The target is a DUF2384 domain-containing protein from an Acidobacteriota bacterium.

Target sequence: MAIVSEKEKSTAQRKYTIKTLLGVETTNNLKLAKAVEAGFSFDALERLGKSTGLSLERLRVAMRITPRTLTRRRKQRKLSPEESDRLVSVSRLLAQTFELFEGNKESGMRWVTSPNRALNGQSPLEVAATETGAREVENLIGRLEHGVFT

Starting binder sequence: DDDDDDEDEAEDASMEALLNSEDGSEVNERTMFKYMNKRFKKKLPNLTDEQIKREFFLPFPGFDLESYKAVFELIKIKARKLKEKVKAEKAAAQ

Co-folded model of the target and the binder:
């Protein structure tokens, strides 16, 4: 196997999709739903943190997992279905952010974790901890991606 | 066409230099808006300050230098996409 981990390969563009962030072979909704029901491996959470640079603490908060539960899941090496669904939701937000920034990881992570005036001074990652907030952030990303040039 | 690209490159280089200065003291909302106006209003003369504020100011993370670097990257992406869109529309109109 080739050694690729020292720095991300660049062909002018790096792809950060739900597929690559979650380490799954497909984004087919039915197969993804089955993976959620079975529960993702804890390794998927660790992989997401490594890929993005987010600490497990920040991911735990974004997924609304208590520290006690995180400790338990680390030992079990498996997330619950509810936690797995939240992992998919966070991964989708991050994938959309990276797409907006065309794979520029540094800029995307800065934007998604920084206070944002459109979100009353909260970061997109903080706001997206709820379903309603995640919709707000998705709308904001859509506006940034498609809006001003009508 | 070539003159427009040269001006755009010069504006990007000037803004990049400000962003990469060690203290970043001249980077603020006013300088970002000035840059946005120069980058976009030439090709979109009907673009208003309110539209620029709505598209970039409201989602502005910017209260520090690193946030402005992210905004600058997004502006360059959108400007490149606008150029590509205009070029595609001209080709399709033939």
């Amino acid at each position: 196997m080739a050694i690729v981990s020292e720095k991300e390969k660049s062909t002018a563009q790096r792809k950060y999709t739900i597929k690559t962030l979650l380490g799954v072979e497909t984004t087919n909704n039915l197969k993804l739903a089955k993976a959620v029901e079975a529960g993702f491996s804890f390794d998927a959470l660790e992989r997401l943190g490594k890929s993005t640079g987010l600490s497990l603490e920040r991911l735990r908060v974004a997924m609304r997992i208590t520290p006690r539960t995180l400790t338990r899941r680390r030992k079990q090496r498996k997330l619950s279905p509810e936690e797995s669904d939240r992992l998919v939701s966070v991964s989708r937000l991050l994938a959309q952010t990276f797409e907006l920034f065309e794979g520029n990881k540094e800029s995307g992570m800065r934007w998604v974790t920084s206070p944002n005036r459109a979100l009353n001074g909260q970061s997109p990652l903080e706001v997206a901890a709820t379903e309603t907030g995640a919709r707000e952030v998705e709308n904001l990303i859509g506006r940034l991606e498609h809006g001003v040039f009508t | 066409d070539d003159d427009d690209d040269d001006e755009d490159e010069a504006e990007d280089a000037s803004m990049e230099a400000l962003l990469n200065s060690e203290d970043g003291s001249e980077v603020n909302e006013r300088t970002m808006f000035k840059y946005m106006n120069k980058r976009f209003k030439k090709k979109l003369p009907n673009l208003t300050d309110e539209q620029i504020k709505r598209e970039f100011f409201l989602p502005f993370p910017g209260f520090d230098l690193e946030s402005y670097k992210a905004v600058f990257e997004l502006i360059k992406i959108k400007a490149r996409k606008l150029k590509e869109k205009v070029k595609a529309e001209k080709a399709a109109a033939q």

All structures here are computed, and the effect of each sequence change is inferred from those predictions rather than measured.

## Mutant 1: P61W and E73D

The predicted affinity of P61W with E73D is about level with that of the starting design, our reference. In a binder loop, P61 rests against the target's W111, while W61 instead meets the target's R117 and forms a backbone hydrogen bond with it. On the binder's helix 4, the shorter D73 keeps its contact with the target's S107, adding a hydrogen bond there and a salt bridge to R110. The new bonds bring no net gain, and neither substitution is kept.

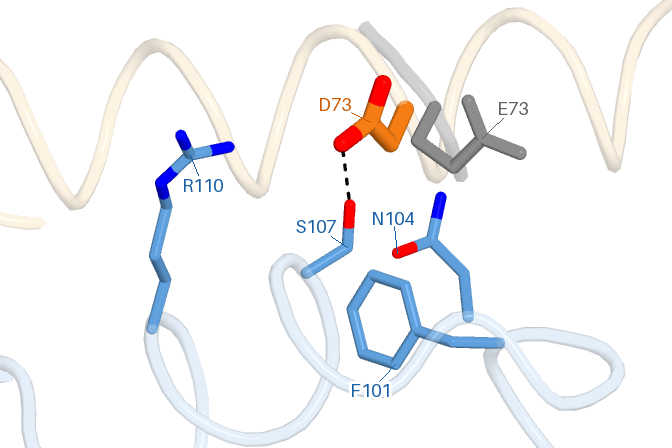
E73D near the target's F101, N104, S107 and R110, with the old side chain gray, the new one orange and target residues blue. Each close-up shows one of several predicted models, with close polar atoms joined by dashes; a bond that most other predictions lack is treated as absent in the text.

## Mutant 2: E29I and E66Q

In this binder, E29I with E66Q reduces predicted binding. E29, on helix 2, forms a salt bridge with the target's R117 that isoleucine cannot make. Q66, on helix 4, leans more fully on the target's R110 than E66 does, but lacks its charge. The binder's L58 and K78 also lose hydrogen bonds to the target backbone. Removing acids near target arginines may contribute to the drop, and the reference stands.

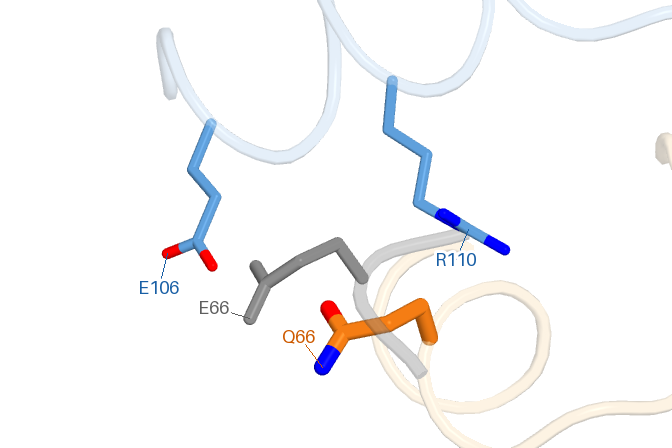
E66Q beside the target's E106 and R110.

## Mutant 3: E55K and P61G

For the E55K and P61G mutant, the interface is predicted to bind far better. E55, on helix 3, sits against the target's G147 and V148 and hydrogen-bonds to the V148 backbone, whereas K55 only grazes G147 and T150. G61 trades proline's contact with the target's W111 for a backbone hydrogen bond with R117.

The neighbors shift too: the binder's F56 reaches the target's V148, and F63 reaches P115 and G121, while E29 loses its salt bridge. Glycine's flexibility may help the loop settle, but W61 makes a backbone bond with R117 without a net gain, so that bond alone is an unlikely explanation. Both substitutions enter the new reference.

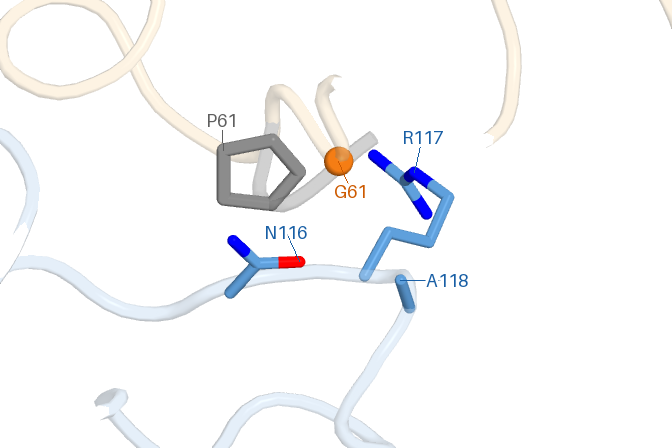
P61G near the target's N116, R117 and A118, with the old binder overlaid on the new pose.

## Mutant 4: K69W and E73N

The K69W and E73N mutant is predicted to bind the target far worse. In the reference, these helix 4 residues lie along a target helix, K69 against R110 and E73 against F101 and S107. The mutant has no reliable placement, so its contacts are unknown. A rigid tryptophan may fit poorly where lysine can bend, and asparagine removes a charge near R110. The pair is dropped.

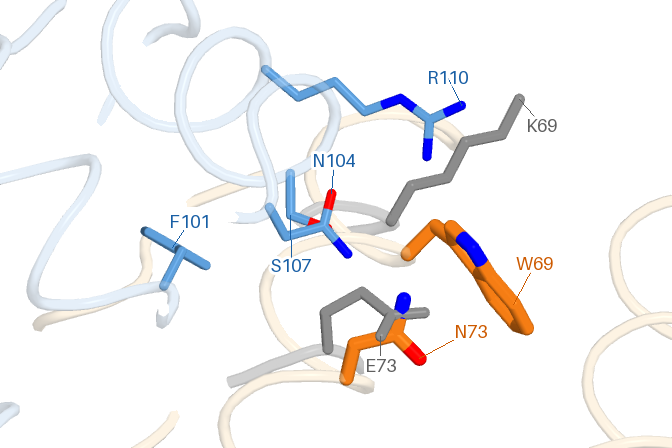
E73N and K69W with the target's F101, N104, S107 and R110.

## Mutant 5: P59M and A70R

With P59M and A70R, this binder is expected to grip the target far worse. P59, on helix 3, only brushes the target's A118, L140 and L144, but A70 nestles among F101, R110 and W111. The mutant's position is uncertain. Arginine plausibly crowds a spot sized for alanine and brings positive charge up to R110, though losing the proline could also matter. The reference stays.

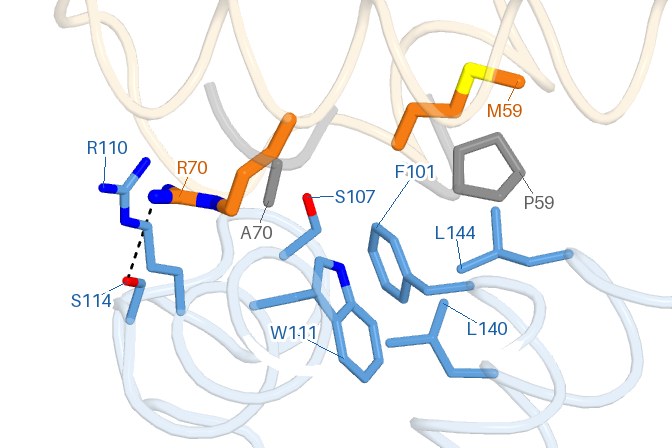
A70R and P59M with the target's F101, S107, R110, W111, S114, L140 and L144.

## Mutant 6: K69F and E73R

What K69F with E73R produces is far weaker predicted binding. Again an aromatic ring replaces the lysine lying along the target's R110, and this time the charge beside the target's F101 and S107 is reversed. No dependable complex emerges. Ring bulk or repulsion from R110 could be responsible, and neither substitution is kept.

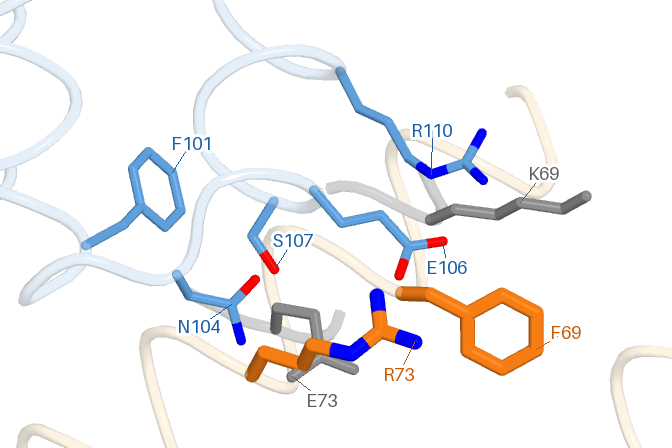
E73R and K69F with the target's F101, N104, E106, S107 and R110.

## Mutant 7: G61K and E73G

Predicted affinity falls sharply for G61K with E73G, and the binder cannot be placed with confidence. G61 bonds to the backbone of the target's R117, so lysine would put a positive charge near that arginine. Size alone is a weak explanation, since the earlier tryptophan mutant holds its ground. Glycine at 73 removes the side chain touching the target's F101 and S107 and may loosen helix 4. The reference is unchanged.

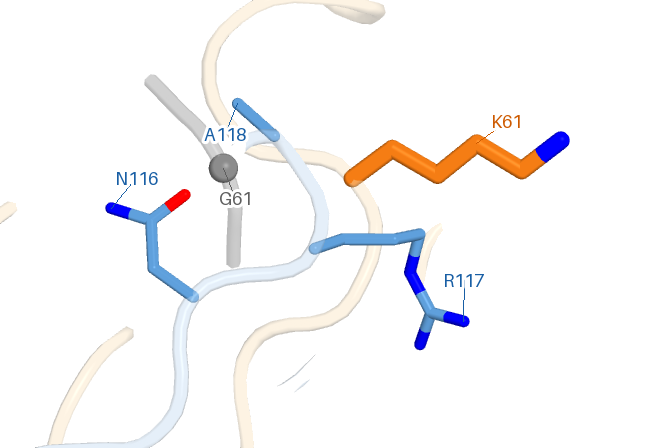
G61K near the target's N116, R117 and A118, with the mutant overlaid on the earlier design's pose.

## Mutant 8: L82I and K85R

In this binder, L82I with K85R leaves predicted binding about the same. Late in helix 4, L82 touches the target's V148 and F149, and K85 touches F149. I82 retains only V148, and R85 finds no stable partner. The binder's K78 loses its salt bridge to the target's E145, while F60 gains a backbone hydrogen bond to W111. This edge seems tolerant of conservative changes, but the reference stays.

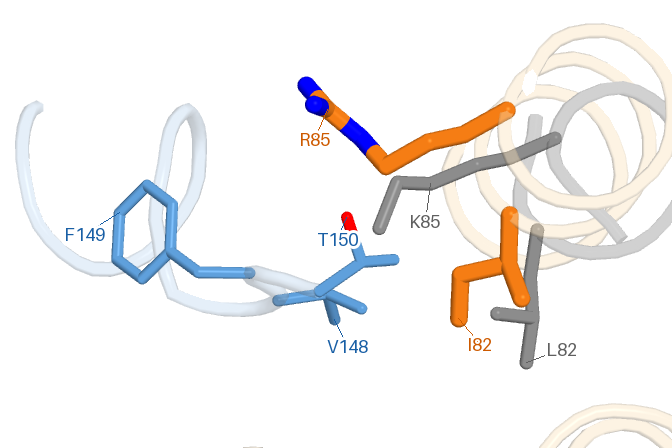
L82I and K85R beside the target's V148, F149 and T150.

## Mutant 9: L58F and L74S

For the L58F and L74S mutant, the interface is predicted to bind far worse, with no trustworthy arrangement of the chains. L58, on helix 3, just skims the target's A118, while L74, on helix 4, covers the hydrophobic L100 and F101. A small polar serine would probably leave that patch poorly filled, although the bulkier F58 may share the blame. Both are discarded.

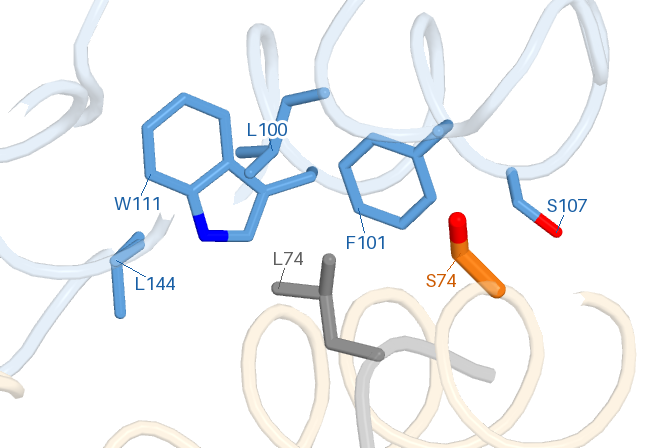
L74S near the target's L100, F101, S107, W111 and L144, with the mutant overlaid on the earlier design's pose.

## Mutant 10: R80K and L82M

The R80K and L82M mutant is predicted to bind the target far worse, and its placement is unresolved. R80 forms a salt bridge with the target's E102, and L82 lies against V148 and F149. Lysine keeps the charge and methionine stays hydrophobic, so the contacts do not readily explain a loss this large. The reference holds.

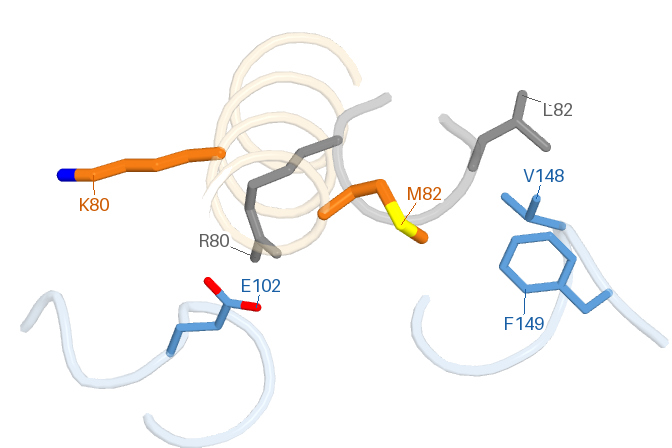
L82M and R80K near the target's E102, V148 and F149, with the mutant overlaid on the earlier design's pose.

## Mutant 11: E29A and E66N

With E29A and E66N, this binder is expected to grip the target far worse. In the current reference, E29 is only marginally in touch with the target's R117, while E66 forms a salt bridge with R110. Neutral asparagine cannot preserve that bridge, and the mutant has no convincing docked position. As in mutant 2, both acids go together, so their roles cannot be separated. Neither change is kept.

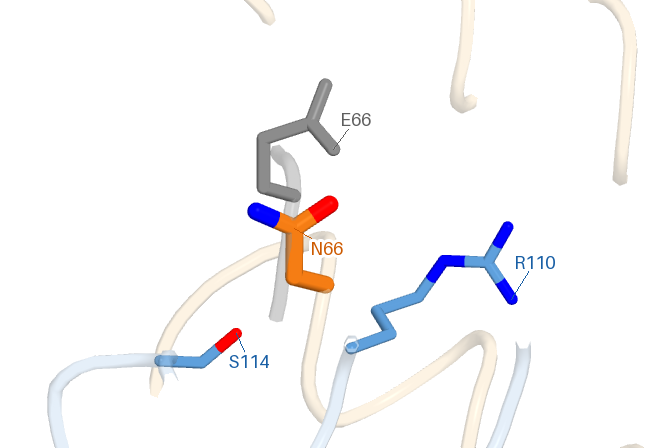
E66N beside the target's R110 and S114.

## Mutant 12: K78R and K81L

What K78R with K81L produces is far weaker predicted binding. On helix 4, K78 hydrogen-bonds to the backbone of the target's L144 and E145 and pairs with the E145 side chain. K81 pairs with the target's E102 and touches F149. The new contacts cannot be read reliably, but leucine cannot form a salt bridge, and arginine's broad tip may not suit the lysine's site. The reference stands.

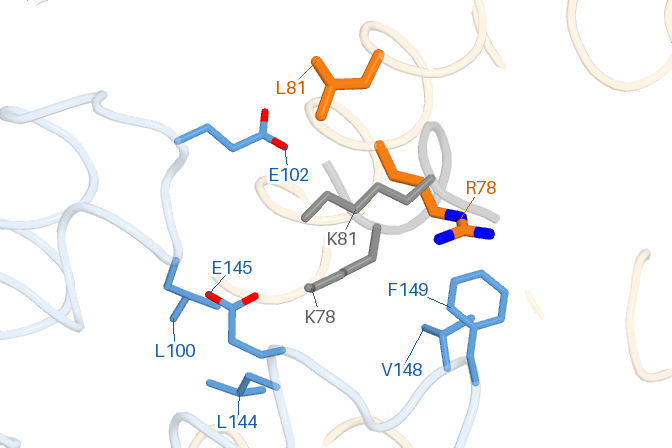
K78R and K81L near the target's L100, E102, L144, E145, V148 and F149, with the mutant overlaid on the earlier design's pose.

## Mutant 13: F63R and L74K

Predicted affinity drops steeply for F63R with L74K, leaving the binding geometry in doubt. The loop residue F63 rests on the target's P115, R117 and G121, and L74 on its L100 and F101. Both hydrophobic side chains become positively charged, one next to an arginine and the other against a greasy patch. Either could be costly, and both are dropped.

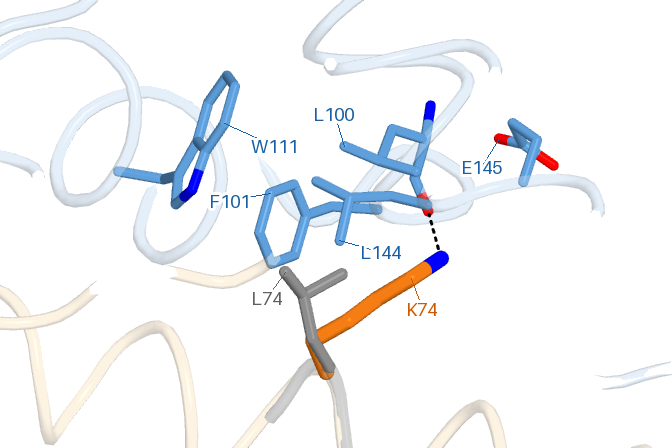
L74K with the target's L100, F101, W111, L144 and E145.

## Mutant 14: F63Y and K81R

In this binder, F63Y with K81R boosts predicted binding. Y63 keeps the ring's contacts with the target's P115, R117 and G121 and extends them to N116. R81 keeps the lysine's contact with the target's F149 and its salt bridge to E102, and adds a bridge to E145, despite approaching the positive K9. Arginine's wide charged group seems suited to spanning these acids, though either substitution could drive the gain. This mutant becomes the reference.

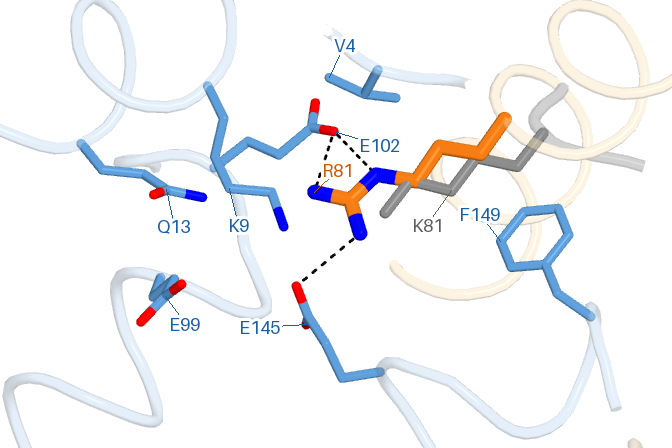
K81R among the target's V4, K9, Q13, E99, E102, E145 and F149.

## Mutant 15: S67L and E73F

For the S67L and E73F mutant, the interface is predicted to bind worse. On helix 4, S67 hardly reaches the target's S114 and P115, while L67 presses against W111, S114 and N116. F73 keeps the contacts with the target's F101 and S107 and adds N104. However, the binder's Y63 loses N116, R81 sits less snugly against E102, and K69 comes near the like-charged R110. The added bulk may disturb its neighbors, and the reference stays.

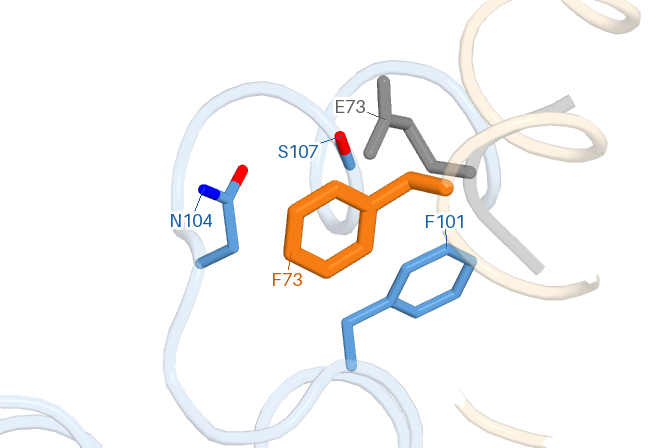
E73F beside the target's F101, N104 and S107.

## Mutant 16: L58K and E73F

The L58K and E73F mutant is predicted to bind the target far worse, with no credible placement. Lysine replaces a leucine that lightly contacts the target's A118, close to the positive R117, and phenylalanine again replaces the glutamate by F101 and S107. Since F73 still allows a defined complex in mutant 15, suspicion falls on K58, though it is never tested alone. Neither is kept.

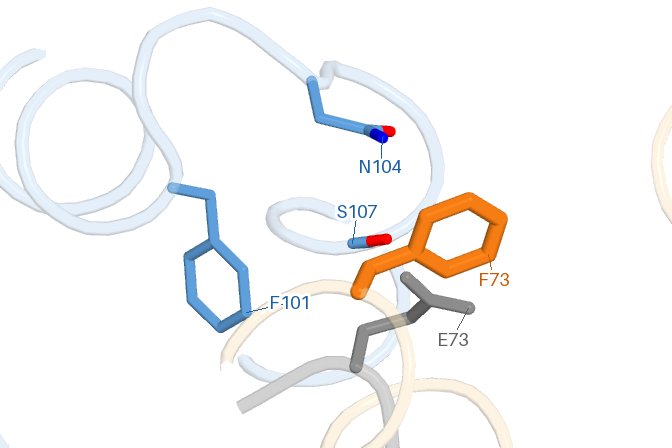
E73F with the target's F101, N104 and S107.

## What the target wants

The best design is mutant 14, carrying E55K, P61G, F63Y and K81R. It has a confidently modelled interface and is predicted to bind far better than the start.

Final binder sequence: DDDDDDEDEAEDASMEALLNSEDGSEVNERTMFKYMNKRFKKKLPNLTDEQIKRKFFLPFGGYDLESYKAVFELIKIKARRLKEKVKAEKAAAQ

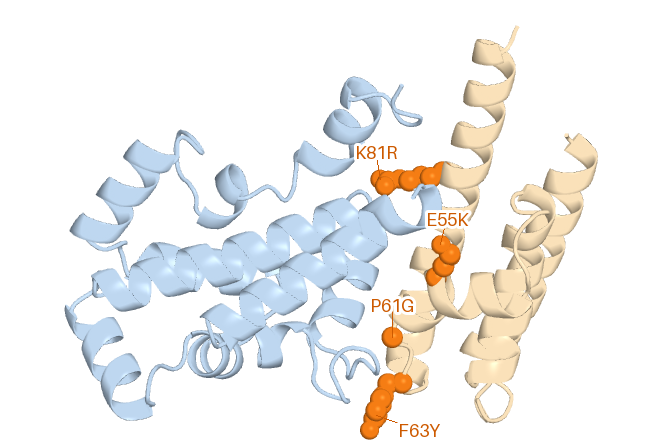
The final complex, with the target pale blue, the binder pale orange and side chains that differ from the start as orange spheres.

Every mutant changes a pair of residues, so single-position preferences are inferences. The predictions favor a hydrophobic center on the binder's helix 4: a small A70 against the target's F101, R110 and W111, with L74 and I77 covering the L100 and F101 patch. Nearby, the binder's F40, F56, F60 and L82 supply nonpolar contacts to the target's L144 to V148 stretch.

Around that center, they favor complementary charges: E66 facing the target's R110, and K78, R80 and R81 facing E102 and E145. Position 73 fares best as an acid. The binder loop does best with glycine at 61, bonded to the target's R117 backbone, and an aromatic ring at 63, with tyrosine in the best design.

The predictions argue against polar or charged residues at 74, bulk at 67, 69 or 70, loss of the acids at 29 and 66, and new positive charges near the target's R110 and R117. Extra contacts alone do not ensure better predicted binding, and even conservative swaps can prove costly.